# A minibinder for a CENP-V/GFA domain protein, swap by swap

The target was a CENP-V/GFA domain-containing protein from Gammaproteobacteria.

Target sequence: MEHHQVEKISGSCLCGAVTFEVDNHFKLFHLCHCHQCQKISGSAHVSNLFVNKEAISWLSGREKIHRYDVPGRQISNVFCTQCGSSVPYVSGSGRALIVPAGTLDGEPNIGPQNHIYMEDSRDWHENIASVDCFERYTD

Starting binder sequence: GISEKDFFETVLIQIDLAEQGVKKDPNYDDLKARIEQLKKITSPDEMLKGVEALLAKFKNDKRAASHIAVLLASTRRALAALNQ

Computed backbone of the complex, before any changes:
């Protein structure tokens, strides 16, 4: 098998203290609606990309990352301690890197593939596509 | 299109997610044993057949079937991309 150069995509936490690059060769893209992901994000779901754990290069601020493993679950809240925003993390099994899609500075190679844990989905999320859209809300 | 290496990397990640999702299932010992056999498959077409058989075996275990269905969807998508 010939080796091909893999394009990279950069990302960061909100405040910019934690920065990284990831191979833009993601394997899976799941939208998780479970209760814990709702609590972690404060939103209807978390947009999780998956790739091999070796795909990341941490550029700065790794020492500012805190990991909270949800007891009894394979879900973790991993964030920058300076701003609280999510950052990539290795799954509890150690096989995959999980990248919250919103941390990336560009578009990943794949789009969303599945909604998972829809048994926990929020009623207000069901009609989100039908709500009015505006380019700006505040000045 | 993807390579055969990409196919197995994708499917093995999804298999791992399915295994983690069923850890507390009453049928976990059987599920784990069958999942370990699935990981040994080296043909993409046989992998799909293996995942289909796993779903058929556990179709009445609602939670396990849900995790296996996601694995099946991911495997089918990867196989289609491989065959482009």
């Amino acid at each position: 098998m010939e080796h091909h150069q893999v394009e990279k995509i950069s990302g960061s936490c909100l405040c910019g203290a934690v920065t990284f690059e990831v191979d833009n060769h993601f394997k899976l893209f799941h939208l998780c609606h479970c209760h814990q992901c709702q609590k972690i994000s404060g939103s209807a779901h978390v947009s999780n990309l998956f790739v091999n754990k070796e795909a990341i290069s941490w550029l700065s601020g790794r020492e500012k990352i805190h990991r909270y493993d949800v007891p009894g679950r394979q879900i973790s809240n991993v964030f920058c301690t300076q701003c609280g925003s999510s950052v990539p993390y290795v799954s509890g099994s150690g096989r995959a890197l999980i990248v919250p899609a919103g941390t990336l500075d560009g578009e990943p190679n794949i789009g969303p593939q599945n909604h998972i844990y829809m048994e926990d989905s929020r009623d207000w999320h069901e009609n989100i596509a039908s709500v009015d859209c505006f380019e700006r809300y505040t000045d | 299109g993807i390579s055969e290496k990409d196919f197995f990397e994708t499917v093995l990640i999804q298999i791992d997610l399915a295994e983690q999702g069923v850890k507390k299932d009453p049928n976990y010992d059987d599920l784990k044993a069958r999942i370990e056999q699935l990981k040994k498959i080296t043909s993409p077409d046989e992998m799909l057949k293996g995942v289909e058989a796993l779903l058929a075996k556990f179709k009445n275990d609602k939670r396990a079937a849900s995790h296996i269905a996601v694995l099946l969807a991911s495997t089918r998508r990867a196989l289609a991309a491989l065959n482009q």

Every structure and every shift in binding described here came from computation, not from experiment.

## Helix 4 and helix 1

The first round made the swap p.Val70Leu in the binder's helix 4, where valine rested against the target's Ile116. Following this swap, the complex was predicted to be about equally stable, so the starting design remained the reference, the best design so far. Leucine reached further, adding the target's His30 and Asn114, but that extra contact apparently brought no net benefit.

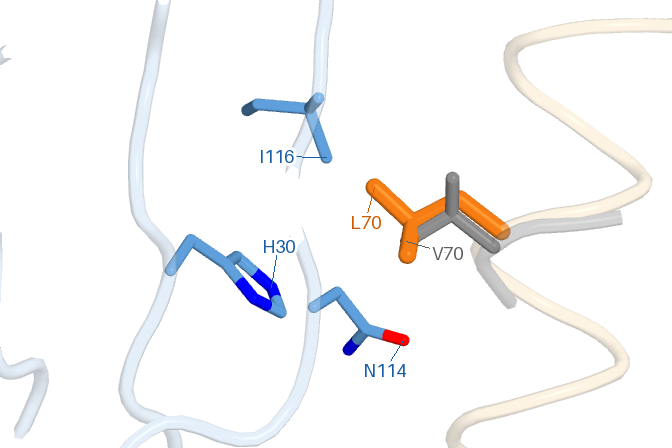
The swap p.Val70Leu, with the old side chain in gray, the new one in orange, and target residues His30, Asn114 and Ile116 in blue. Here and below, any dashes link polar atoms that lie close in one sampled model; the text counts only contacts that most of the models share.

Round two combined p.Ser3Thr, p.Ser74Pro and p.Arg77Leu. Ser3, in a binder loop, had no lasting contact. On helix 4, Ser74 grazed the target's Leu28, His30 and Asn114, while Arg77 hydrogen-bonded to the backbone of the target's Gln113. This mutant was expected to bind far less avidly than the reference and was dropped. It could not be placed reliably on the target. Proline may have disrupted the helix, and leucine cannot supply arginine's hydrogen bond, but the effects were not separated.

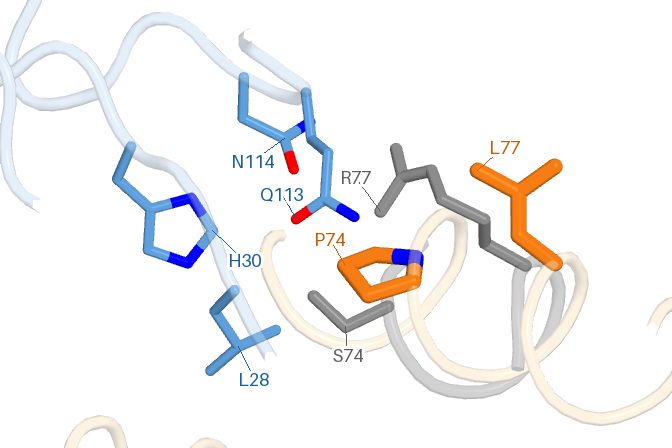
The swaps p.Arg77Leu and p.Ser74Pro, laid onto the earlier pose beside target residues Leu28, His30, Gln113 and Asn114.

Round three took us to the binder's helix 1, with p.Asp6Glu, p.Leu17Lys and p.Gln20Asn. Asp6 had a hydrogen bond to the target's His25 and a salt bridge to its Lys27, Leu17 lay against the target's Phe50, and Gln20 met its Ser93. Once these swaps were introduced, the design became a far weaker binder in prediction and was set aside. No convincing bound arrangement emerged. A charged lysine facing an aromatic ring in place of leucine was a plausible culprit, though only one of three.

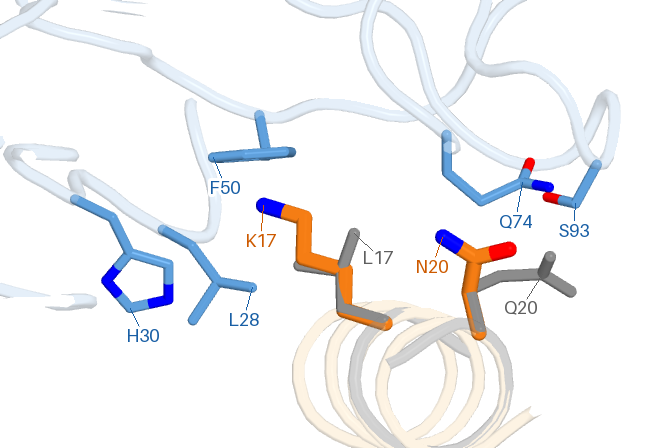
The swaps p.Gln20Asn and p.Leu17Lys, laid onto the earlier pose near target residues Phe50, Gln74 and Ser93.

## The target's loops and His30

Round four tried p.Lys23Tyr in a binder loop, where lysine only brushed the target's Gln74. With this variant, binding was expected to increase, and it became the reference. Tyrosine settled against Gln74, probably because a broad ring offered a steadier surface than a flexible lysine.

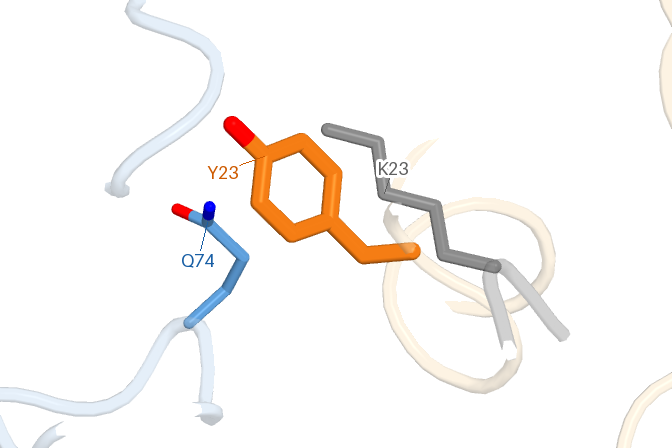
The swap p.Lys23Tyr beside the target's Gln74.

Next came p.Leu12Ala, at a helix 1 leucine that leaned on the target's Arg95. The predicted consequence was roughly preserved binding, and the reference stayed as it was. Alanine made no lasting contact, and the binder's Ile13 also let go of Arg95. That packing therefore seemed to contribute little.

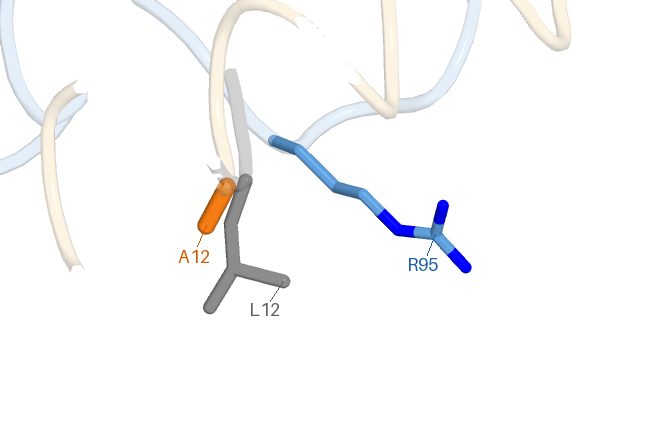
The swap p.Leu12Ala beside the target's Arg95.

Round six made p.Gln14Tyr. This helix 1 glutamine sat against the target's Leu28 and hydrogen-bonded to its His30. Following the swap, the modelled complex was far less stable, so glutamine stayed. The variant had no dependable position on the target. My reading was that the rigid ring could neither fit glutamine's space nor reproduce its hydrogen bond.

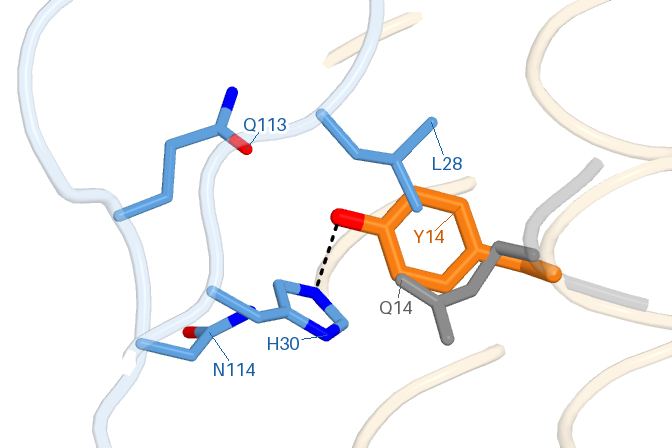
The swap p.Gln14Tyr with target residues Leu28, His30, Gln113 and Asn114.

Round seven made p.Gln20Asp further along helix 1, where glutamine by then rested on the target's Gln74. The mutant was predicted to bind more avidly than the reference and took its place. Aspartate formed a salt bridge with the target's Arg73 and hydrogen bonds to its Gln74 backbone and Tyr117. Nearby, the binder's Asp16, Leu17 and Gly21 gained contacts with the target's Ser93, Gln74 and Gly72, respectively, although the binder's Tyr23 left Gln74. A short carboxylate probably suited this loop because it could both pair with a positive charge and accept hydrogen bonds.

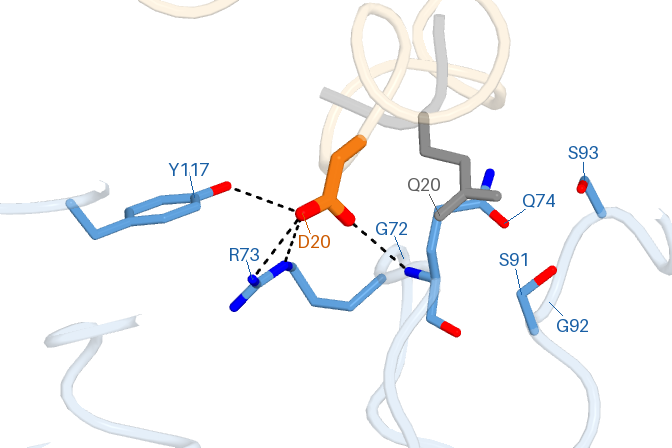
The swap p.Gln20Asp among target residues including Gly72, Arg73, Gln74, Ser93 and Tyr117.

## Around the target's Lys27, Asn52 and Gln113

Round eight shortened a helix 1 side chain with p.Glu9Asp. The glutamate had lain along the target's Lys27 and formed a salt bridge with it. Once this swap was introduced, the design became a much weaker binder by prediction and was not kept. Aspartate hydrogen-bonded to the target's Asn52 instead. The binder's Thr10 and Ile13 lost their hold on Lys27, while its Lys32 and Glu36 approached the target's Arg95. Such scattered changes suggested that the binder had shifted on the target.

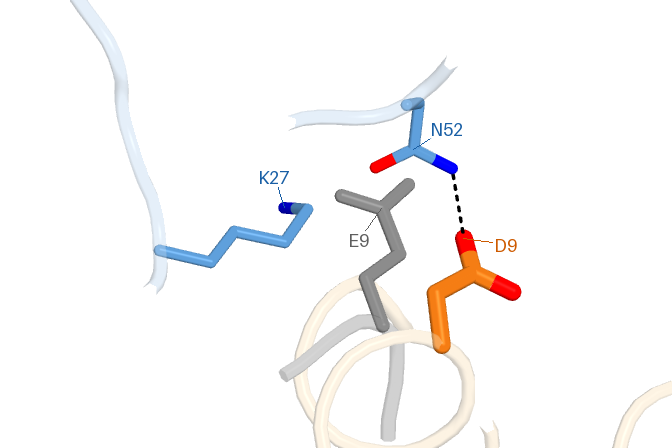
The swap p.Glu9Asp with the target's Lys27 and Asn52.

One position along, p.Thr10Trp replaced a threonine nestled against the target's Lys27 and Leu28. With this variant, binding was expected to fall far below that of the reference, so threonine stayed. Tryptophan touched both residues and even hydrogen-bonded to the Lys27 backbone, but the binder's Glu9 and Leu17 lost packing against the target's Lys27 and Gln74. The bulky ring may have gained its bond at the cost of how the helix sat.

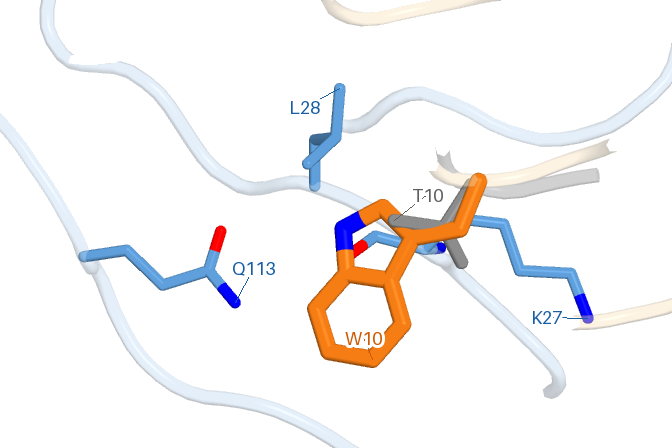
The swap p.Thr10Trp with target residues Lys27, Leu28 and Gln113.

Round ten returned to helix 4 with p.Arg77Tyr, where arginine lay against the target's Gln113. The computed consequence was weakened binding, and arginine was retained. Tyrosine found no steady partner, and the binder's Glu9 lost its packing against the target's Lys27. A long, flexible side chain probably reached Gln113 more easily than a stiff ring could.

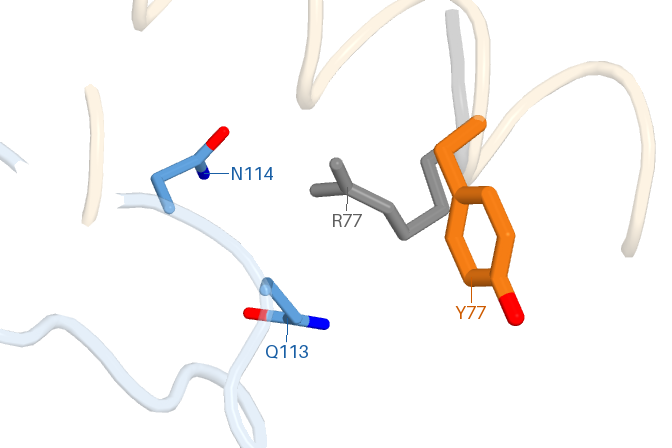
The swap p.Arg77Tyr with the target's Gln113 and Asn114.

Round eleven combined p.Glu9Asp, p.Glu19Ile and p.Tyr23Lys. The binder's Glu9 was paired with the target's Lys27, Glu19 on helix 1 had no lasting contact, and the loop's Tyr23 now rested on the target's Gly72. Following these swaps, the complex was predicted to be more stable, and all three entered the reference. Asp9 again hydrogen-bonded to the target's Asn52, Ile19 had no steady partner, and Lys23 only skimmed Gly72. The binder's Leu17 and Gly21 gave up the contacts gained in round seven.

Remember that p.Glu9Asp alone had fared far worse, and that p.Tyr23Lys undid an earlier gain. This time the binder's Thr10 and Ile13 kept their packing, but the contacts did not explain the improvement, and no single swap could take the credit.

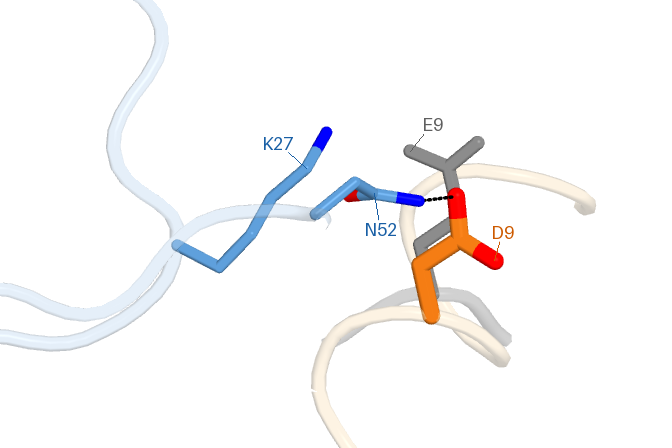
The swap p.Glu9Asp in the triple variant, with the target's Lys27 and Asn52.

Round twelve brought together p.Asp9Ser, p.Leu12Tyr and p.His67Leu. The old side chains had met the target's Asn52, Arg95 and Tyr117, respectively, the last from helix 4. The mutant was expected to bind less avidly than the reference and was discarded. Tyr12 still lay against Arg95, but Ser9 lost the hydrogen bond to Asn52, and Leu67 hardly reached Tyr117. Either loss might have mattered.

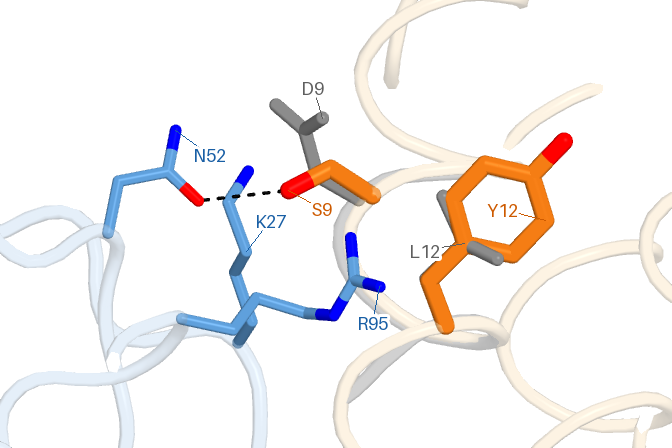
The swaps p.Asp9Ser and p.Leu12Tyr with target residues Lys27, Asn52 and Arg95.

## The target's strands and their rim

Round thirteen tried p.Thr10Ser, removing a methyl group from the threonine beside the target's Lys27 and Leu28. Once it was introduced, the design became a weaker binder in prediction, and the reference held. Serine kept Lys27 but lost Leu28. Taken with the tryptophan result, this suggested a site with narrow limits on size in both directions.

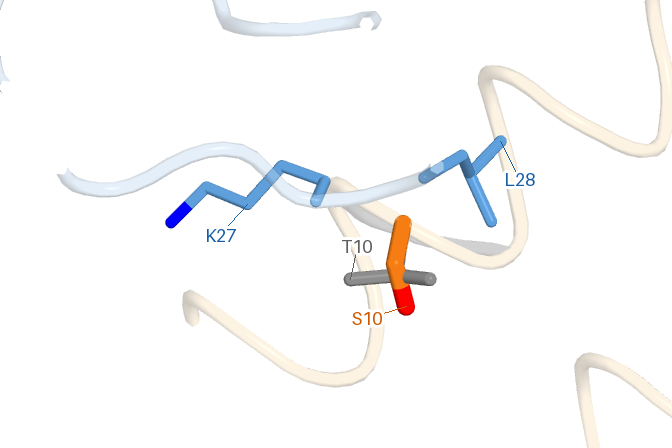
The swap p.Thr10Ser with the target's Lys27 and Leu28.

Then p.Asp9Tyr replaced the aspartate that hydrogen-bonded to the target's Asn52. For this variant, binding was expected to decrease relative to the reference, so aspartate stayed. Tyrosine still touched Asn52 but made its hydrogen bond to the backbone of the target's Arg95. The binder's Ile13 lost the target's Val51, and the binder's Asp16 lost a hydrogen bond to the target's Gln74. Accommodating the ring may have nudged helix 1 out of place.

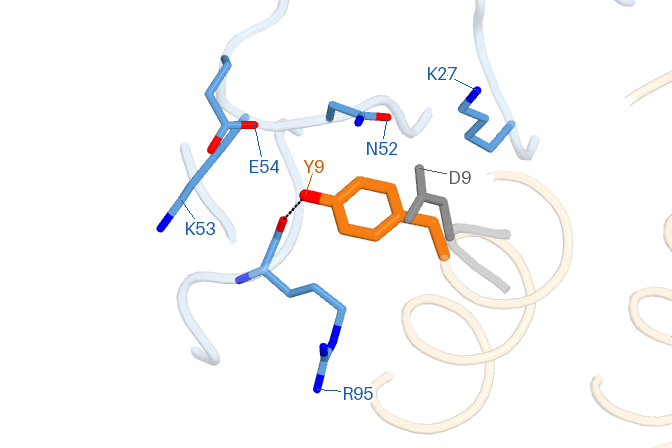
The swap p.Asp9Tyr with target residues Lys27, Asn52, Lys53, Glu54 and Arg95.

Round fifteen made p.Ile13Val. This helix 1 isoleucine sat among the target's Lys27, Leu28, Phe50, Val51, Arg95 and Ala96. The predicted consequence was greatly weakened binding, and the swap was rejected. Valine no longer reached Lys27 or Val51, and the binder's Asp9 and Asp16 lost hydrogen bonds. Just one carbon had gone, so isoleucine probably filled this largely hydrophobic site closely enough to steady its polar neighbours too.

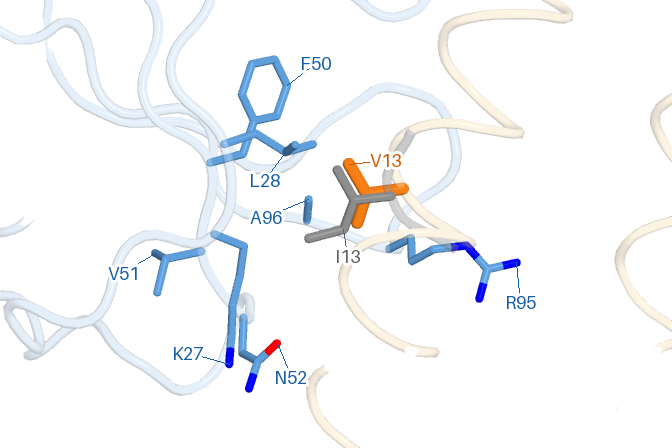
The swap p.Ile13Val among target residues including Lys27, Leu28, Phe50, Val51, Arg95 and Ala96.

Round sixteen combined p.Lys23Gln, p.Arg63Lys and p.Ser74Thr. The binder's Lys23 brushed the target's Gly72. On helix 4, Arg63 by then had no lasting contact, and Ser74 grazed the target's Leu28, His30 and Asn114. Following these swaps, the modelled complex was about equally stable, and the reference was unchanged. Gln23 hydrogen-bonded to the Gly72 backbone, Lys63 formed a salt bridge with the target's Glu119, and Thr74 settled on Leu28. Perhaps the new polar contacts only repaid the cost of displacing water.

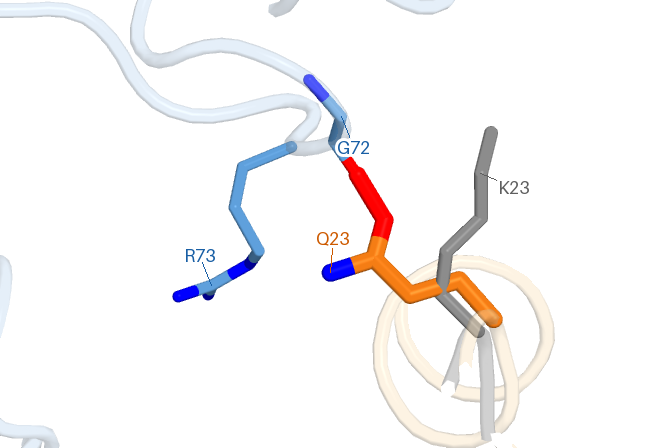
The swap p.Lys23Gln with the target's Gly72 and Arg73.

Round seventeen made p.Leu17Met, at the helix 1 leucine resting on the target's Phe50. The mutant was expected to bind much as the reference did, and leucine was kept. Methionine held Phe50 and added the target's His30, suggesting that another hydrophobic side chain of similar size could do the same job.

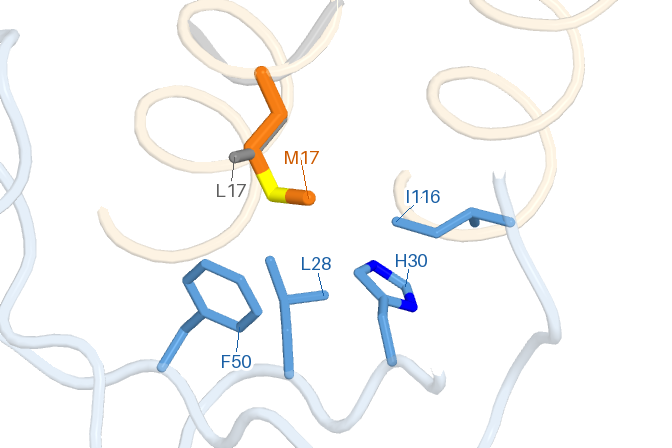
The swap p.Leu17Met with target residues Leu28, His30, Phe50 and Ile116.

## The whole interface

The best design overall came from round eleven and was predicted to bind far better than the start. It carried p.Glu9Asp, p.Glu19Ile and p.Gln20Asp, with position 23 back at its original lysine.

Final binder sequence: GISEKDFFDTVLIQIDLAIDGVKKDPNYDDLKARIEQLKKITSPDEMLKGVEALLAKFKNDKRAASHIAVLLASTRRALAALNQ

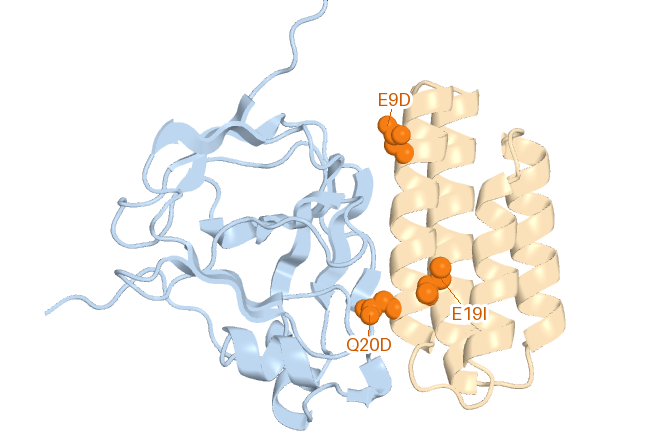
The final complex, with the target in pale blue, the binder in pale orange, and side chains that differ from the start as orange spheres.

So what did this target want from a binder? The predictions favored a closely fitted helix 1 across the target's Lys27, Leu28 and Phe50, with isoleucine at binder position 13, threonine at 10, and leucine or methionine at 17. Around that core they favored polar side chains with specific partners, most clearly Asp20 at the target's Arg73 and Gln74. The binder's Asp6, Gln14 and Asp16 likewise paired with the target's Lys27, His30 and Arg95, though Asp6 was never changed alone and Asp16 never at all. Aspartate at position 9 was favored only in combination with other swaps.

On helix 4, the binder's His67, Val70 and Arg77 met the target's Tyr117, Ile116 and Gln113, and arginine was preferred to tyrosine at 77. Positions 12 and 70 tolerated the single swaps tried, but added contacts alone did not ensure a gain. Above all, the predictions favored keeping large rings out of binder positions 9, 10 and 14, leaving Thr10 and Ile13 untrimmed and, less certainly, avoiding a charge at 17 or a proline within helix 4.